# Tuning a minibinder against a CBS domain protein

The starting design is a 63-residue minibinder that lays the face of a beta sheet against a CBS domain protein from Actinomycetes. The target sequence may represent only one domain of the protein.

Target: MKRRVRDVMTRDVVMVSVDSTLVAAARQMREHDIGDVFVLEDGRLFGVLTDRDIVVRAVARGLSPDVVTAGDICSRKLVTVSADDGEWYAVELMRLHTVRRLPVLDRERPVGVLSLGDLAIDLDRDSALATISAAPPNT

Starting design: YEDDLLKNARVEYKGKTYDALLIARKDESGEYEVYKVRAKGDNGLFKIPVEKIPEKFLKKYLQ

Predicted complex (target, then binder):
């Protein structure tokens, strides 16, 4: 049985606006124990900002994180998937674009993130390897 | 945007000096042109109109 992206994705979506400072974005990353956040403009996905982006594109250049915003340095070239897309279509997108994570959208609104980890756990449970634990049994 | 040139600056505006970010993009000739100036105020970030800042001042930060 083929699953949709919404059935396997991580729903914990953390967002900041294009106008959020890097300090504010970094605080969101720390508070939610995550390495990236979605950047929104007018409720639509504008880009993705990672902790690496903050280090490499701002800190390493001596830019003040109190004045630089998520919109200034986030990644704009995104490969995304619909929550209603099939799981295997998402796998193909990851292979084609050499990406390990896909923002998941529902009518242009971010609703989740699909990772290789999410797919590996789900696919392993449905495969001939389902009897071999690929993830921690109880966490 | 990741293709823009970003520079720290100290900008005078309405008699007060601010920590600011100059944001520049390449024009048709390949030269950087500042198109946005964002300053840190007491109540958060605000934009300083680029036309209120002498062009010679902005160009110093692009070199």
């Amino acid at each position: 049985m083929k699953r949709r992206v919404r059935d396997v994705m991580t729903r914990d979506v953390v967002m900041v606006s294009v106008d959020s400072t890097l300090v504010a974005a970094a605080r969101q990353m720390r508070e939610h124990d995550i390495g990236d956040v979605f950047v929104l403009e007018d409720g639509r996905l504008f880009g993705v900002l990672t902790d690496r982006d903050i280090v490499v594109r701002a800190v390493a250049r001596g830019l003040s994180p109190d004045v630089v915003t998520a919109g200034d340095i986030c990644s704009r070239k995104l490969v995304t998937v619909s929550a209603d897309d099939g799981e295997w279509y998402a796998v193909e997108l990851m292979r084609l674009h050499t990406v390990r994570r896909l923002p998941v959208l529902d009518r242009e609104r971010p609703v989740g993130v699909l990772s290789l980890g999410d797919l590996a756990i789900d696919l392993d449970r449905d495969s001939a390897l389902a009897t071999i634990s690929a993830a921690p049994p109880n966490t | 945007y990741e293709d823009d040139l970003l520079k720290n600056a100290r900008v005078e505006y309405k008699g007060k000096t601010y920590d600011a970010l100059l944001i520049a993009r390449k024009d048709e000739s390949g030269e950087y042109e500042v198109y946005k100036v964002r300053a840190k105020g007491d109540n958060g970030l605000f934009k300083i109109p680029v036309e209120k800042i002498p062009e010679k001042f902005l160009k110093k930060y692009l070199q």

Every structure and binding effect described here comes from computation, and none has been measured.

The site consists mostly of target loops. Binder Leu21, on strand 2, rests on target Val67 and Val68, while Leu45, on strand 4, meets target Thr21 and Val67. From strand 1, Leu6 contacts target Leu63 and Asp72, and Asn8 touches Leu63 and hydrogen-bonds to the backbone of Gly62.

On strand 3, binder Arg38 forms a salt bridge with target Asp72, hydrogen-bonds to the Val67 backbone and leans on Thr69. Binder Lys40 pairs with target Asp66. At the binder's N-terminus, Tyr1 lies against target Phe46 and makes a backbone hydrogen bond with Asp72, and Glu2 pairs with target Arg57.

Each mutant is built on the current lead, the best design so far, and compared with it.

## L21K

Should L21K be adopted, the target is predicted to be held far more weakly. Binder Leu21 covers target Val67 and Val68, whereas the lysine mutant finds no reliable binding position. Burying a charge against two valines, with nothing to replace its water, is the likely cost. The starting design remains the lead.

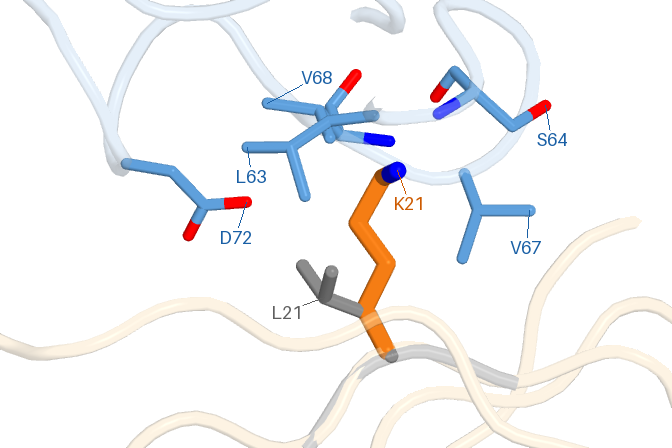
L21K laid onto the earlier design's pose, with the old side chain in gray, the new one in orange and target Leu63, Ser64, Val67, Val68 and Asp72 in blue. Dashes in these pictures mark polar contacts in a single prediction; the text goes by what most predictions agree on, which may be fewer bonds.

## N8T + D19L

For the binder carrying N8T + D19L, the computed association with the target is favored over the current lead. On strand 2, Asp19 has no lasting contact, but Leu19 settles against target Ser64 and Val67. Thr8 hydrogen-bonds to the Ser64 backbone in place of Asn8's contacts with Gly62 and Leu63, and binder Leu6 loses touch with target Asp72.

Replacing a carboxylate with a nonpolar group beside Val67 plausibly helps, although the two effects cannot be separated. Both substitutions are carried forward.

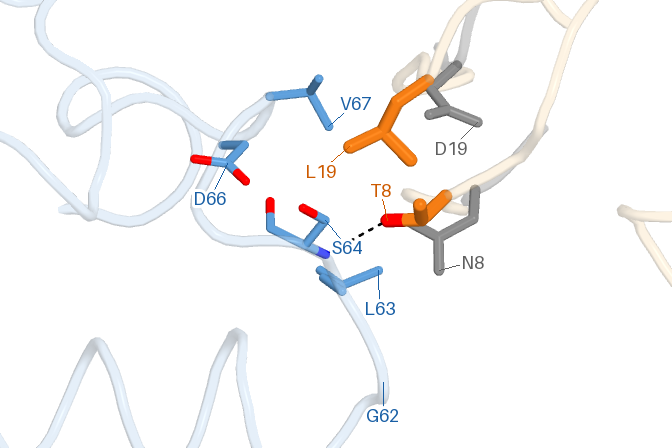
N8T + D19L with target Gly62, Leu63, Ser64, Asp66 and Val67.

## L45W

L45W yields a binder that is predicted to grip the target far less firmly than the current lead. Leucine fits against target Thr21 and Val67, but with tryptophan no convincing complex emerges. Both side chains are hydrophobic, so the rigid indole is probably the wrong size or shape for this spot. Leu45 stays.

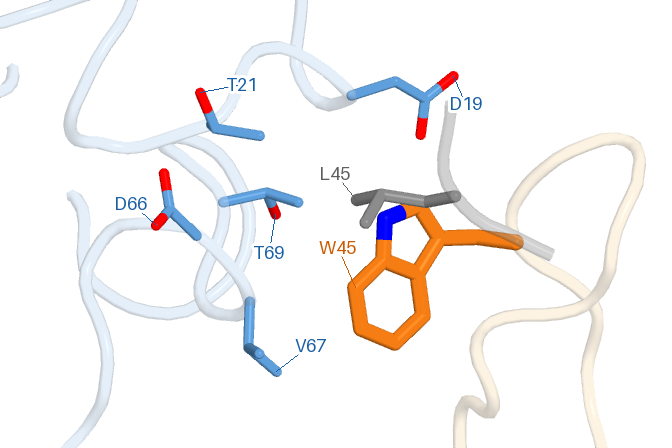
L45W with target Asp19, Thr21, Asp66, Val67 and Thr69.

## L45I

Should L45I be adopted, the modelled hold on the target is much weaker. Isoleucine still reaches target Thr21 and Val67, but binder Leu19 loses target Ser64, and binder Arg38 loses target Thr69.

Isoleucine matches leucine in size but branches closer to the backbone, which may alter how the sheet sits. The contact changes look modest for so large a drop. The lead is unchanged.

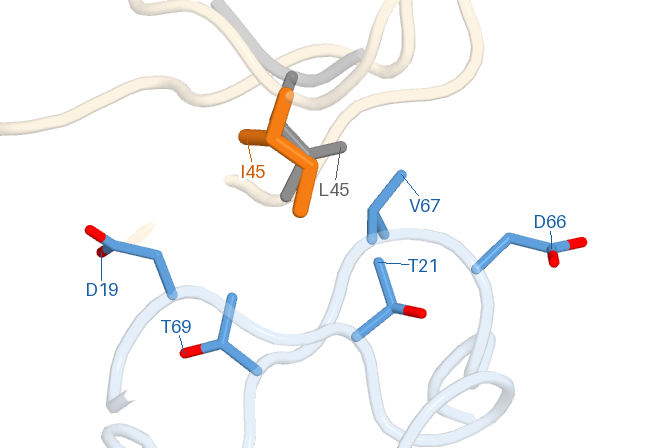
L45I beside target Asp19, Thr21, Asp66, Val67 and Thr69.

## L19M + L21F

For the binder carrying L19M + L21F, association is predicted to be disfavored relative to the current lead. Met19 keeps target Ser64 and Val67, and Phe21 adds Asp72 to the two valines. Binder Thr8 gains a hydrogen bond to the target's Gly62 backbone and contacts with Leu63 and Val67, while Arg38 comes off Thr69.

More contact need not mean a better fit. The ring may crowd the interface, or flexible methionine may cost more to hold still. Neither substitution is kept.

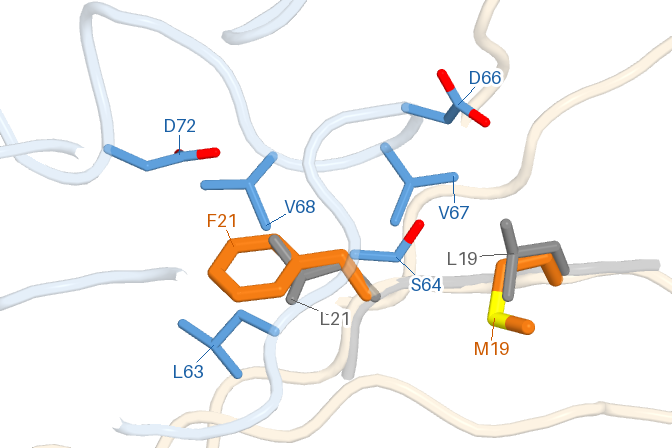
L19M + L21F with target Leu63, Ser64, Asp66, Val67, Val68 and Asp72.

## L19N + A20Y

L19N + A20Y yields a binder with a far looser predicted grip than the current lead. In the lead, Leu19 covers target Ser64 and Val67, and Ala20 only grazes Val67. The mutant has no dependable docked arrangement.

Asparagine puts a polar amide on a nonpolar contact, and tyrosine adds considerable bulk next door. Either could be responsible, and both are dropped.

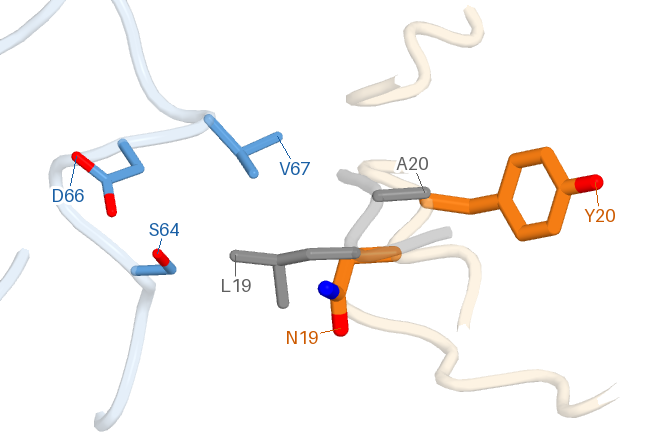
L19N + A20Y with target Ser64, Asp66 and Val67.

## Y1A + L21Q + R38W

Should Y1A + L21Q + R38W be adopted, the target is expected to be held far more weakly. The mutant cannot be placed on the target with confidence.

Tyr1 only brushes target Phe46 in this lead, so the other two substitutions are likelier causes. Glutamine brings a polar group to target Val67 and Val68. Tryptophan cannot reproduce Arg38's salt bridge to Asp72 and may also disrupt its contacts with Thr69 and the Val67 backbone. The lead stands.

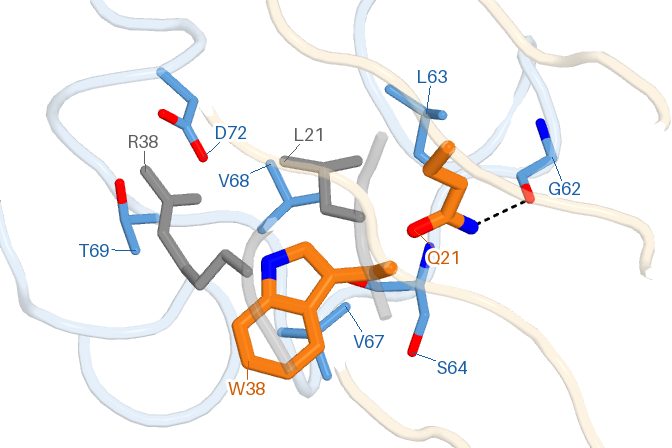
L21Q and R38W with target Gly62, Leu63, Ser64, Val67, Val68, Thr69 and Asp72.

## E2L

For the binder carrying E2L, the modelled association is favored over the current lead. Glu2 pairs with target Arg57 in the starting design, but in this lead it merely skims Lys77. Leu2 lies against Arg57 and Ile73, both in target helices.

Arginine's hydrocarbon stem can join isoleucine in forming a nonpolar surface, which leucine appears to use better than a loosely engaged glutamate. E2L is carried forward.

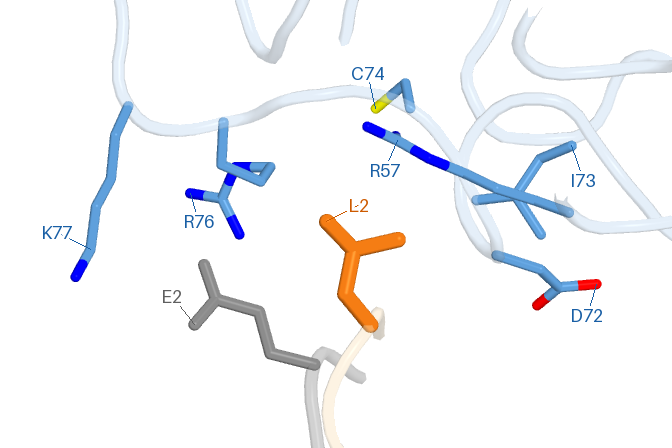
E2L with target Arg57, Asp72, Ile73, Cys74, Arg76 and Lys77.

## L45I in the Leu2 background

L45I yields a binder computed to grip the target much less firmly than the current lead. This time isoleucine keeps target Val67 but loses Thr21. The repeated result suggests that the problem lies in side-chain shape, and Leu45 is retained.

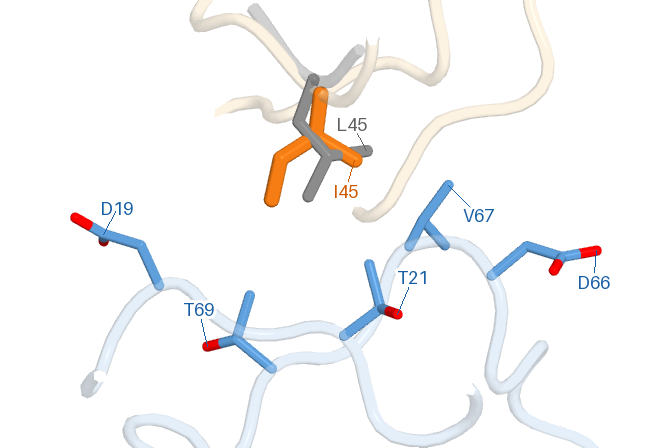
L45I near target Asp19, Thr21, Asp66, Val67 and Thr69.

## Y1P + A20S + L21V

Should Y1P + A20S + L21V be adopted, the target is predicted to be held more tightly. Tyr1, which rests on target Phe46 in this lead, gives way to a proline that just grazes Asp72. Ser20 brushes Val67 as alanine does. Val21 maintains contact with target Val67 and Val68, and binder Leu6 now also reaches Val68 and Asp72.

A smaller side chain at position 21 may let Leu6 settle closer, though no substitution can be credited alone. All three enter the lead.

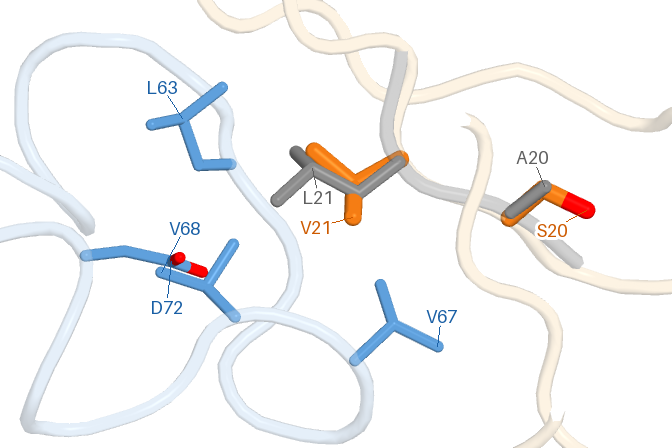
L21V and A20S with target Leu63, Val67, Val68 and Asp72.

## L6Y + E55K

For the binder carrying L6Y + E55K, the computed association is on par with the current lead. Tyr6 keeps target Leu63 and Asp72, gives up Val68 and hydrogen-bonds to the Asp72 backbone. Binder Thr8 adds a hydrogen bond to the target's Gly62 backbone.

Position 55, on the binder's helix, makes no steady target contact with either charge. The polar gains may simply offset the lost packing. The lead stays as it is.

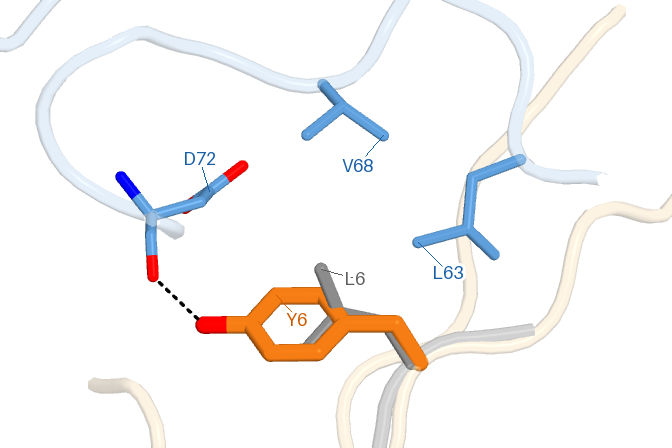
L6Y with target Leu63, Val68 and Asp72.

## L45V

L45V yields a binder expected to grip the target less firmly than the current lead. Valine keeps target Val67 but misses Thr21. Binder Leu19 also loses Val67, while Thr8 gains a hydrogen bond to the Gly62 backbone.

Like isoleucine, valine branches close to the backbone, and it probably cannot reproduce leucine's reach. The contacts do not explain why its penalty is milder. Leu45 remains.

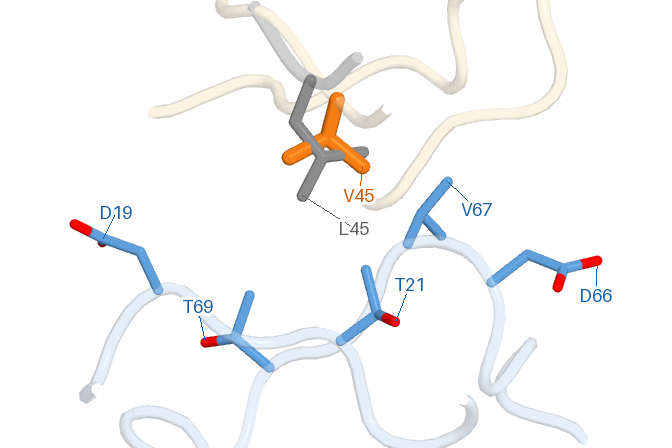
L45V with target Asp19, Thr21, Asp66, Val67 and Thr69.

## L6Y

Should L6Y be adopted alone, the target is predicted to be held about equally tightly. Tyrosine again retains target Leu63 and Asp72 and exchanges Val68 packing for a hydrogen bond to the Asp72 backbone. With no accompanying substitution, this looks like an even trade, so Leu6 is kept.

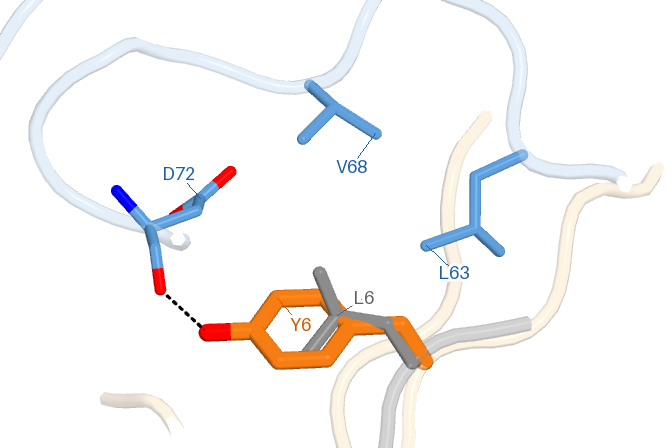
L6Y beside target Leu63, Val68 and Asp72.

## L6Y + V37I + K56E

For the binder carrying L6Y + V37I + K56E, the modelled association roughly matches that of the current lead. Tyr6 makes the same exchange as before. Binder positions 37, on strand 3, and 56, on the helix, have no persistent target contact before or after, which probably explains why they add nothing. None of the three is kept.

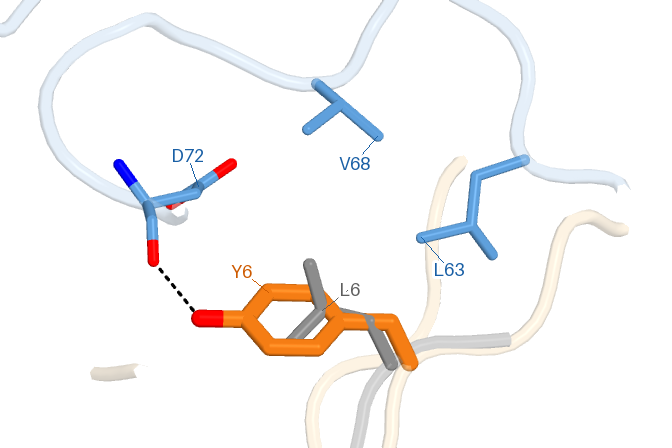
L6Y near target Leu63, Val68 and Asp72.

## V21L + L45I

V21L + L45I yields a binder predicted to grip the target far less firmly than the current lead. Position 21 still meets target Val67 and Val68, and position 45 still meets Thr21 and Val67. However, binder Leu6 loses target Val68 and Asp72, and Arg38 loses Thr69.

L45I alone gives a large drop in earlier leads and could account for this one. The Leu6 losses also fit the idea that Val21 leaves it room. Both substitutions are discarded.

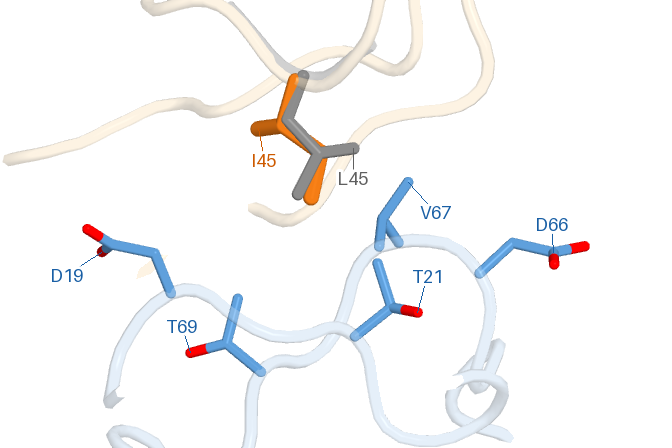
L45I with target Asp19, Thr21, Asp66, Val67 and Thr69.

## L6Y + K7R + E55K

Should L6Y + K7R + E55K be adopted, the expected hold on the target is about the same. Tyr6 again swaps target Val68 for the Asp72 backbone, and binder Thr8 picks up the Gly62 hydrogen bond. Arg7, like Lys7, only skims target Leu63, and Lys55 has no steady contact. Exchanging one positive side chain for another at the margin seems to matter little, and the lead is retained.

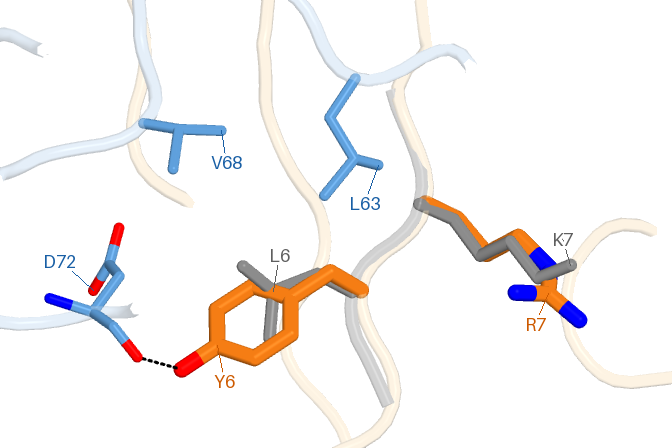
L6Y and K7R with target Leu63, Val68 and Asp72.

## D42P + E55K

For the binder carrying D42P + E55K, the predicted association is level with the current lead. Neither loop position 42 nor helix position 55 engages the target steadily, before or after. Stiffening the loop and removing negative charge bring no evident benefit, so neither substitution is kept.

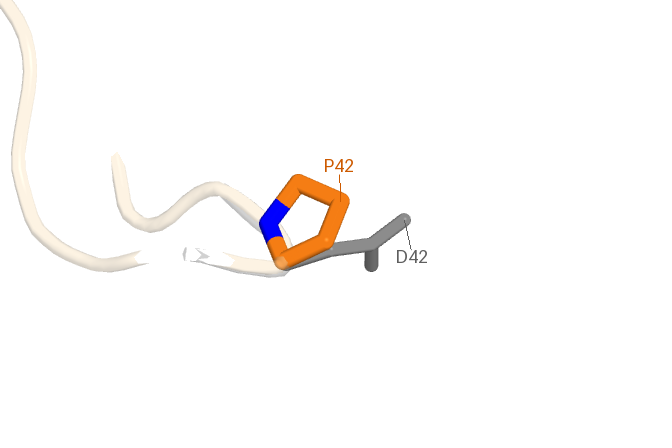
D42P, with no target residue close enough to be drawn.

## The resulting design

The best design overall carries Y1P + E2L + N8T + D19L + A20S + L21V. Its interface is modelled with confidence, and it is predicted to bind far better than the starting design.

Final design: PLDDLLKTARVEYKGKTYLSVLIARKDESGEYEVYKVRAKGDNGLFKIPVEKIPEKFLKKYLQ

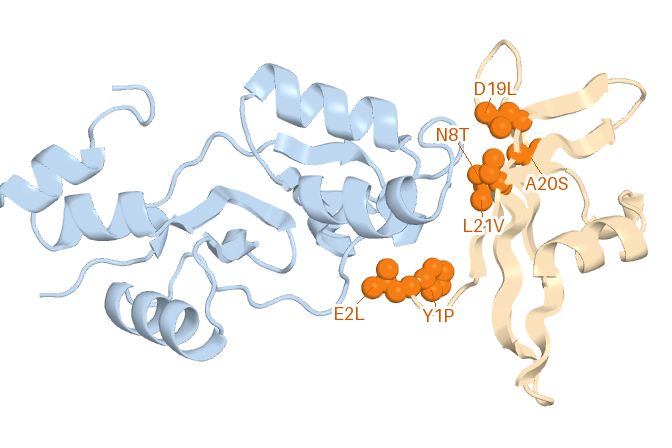
The whole final complex, with the target in pale blue, the binder in pale orange and side chains that differ from the start as orange spheres.

## What this target wants from a binder

The predictions favor compact hydrophobic side chains around target Val67 and Val68: leucine at binder position 19, valine at 21 and leucine at 45. Position 45, which also meets target Thr21, is especially selective, preferring leucine to isoleucine, valine and tryptophan. Nearby, position 6 accepts leucine or tyrosine against target Leu63 and Asp72, and position 2 favors leucine over glutamate against Arg57 and Ile73.

The favored design surrounds this patch with polar contacts. Binder Thr8 bonds to the target's Ser64 backbone, Arg38 engages Asp72, Thr69 and the Val67 backbone, and Lys40 pairs with Asp66. Their individual contributions are not isolated.

The predictions argue against a buried charge at position 21 and any of the tested replacements for Leu45. Polar amides at 19 or 21 and large rings at 20, 21 or 38 also warrant caution, though these appear only in combined mutants. Substitutions away from the interface offer no predicted gain.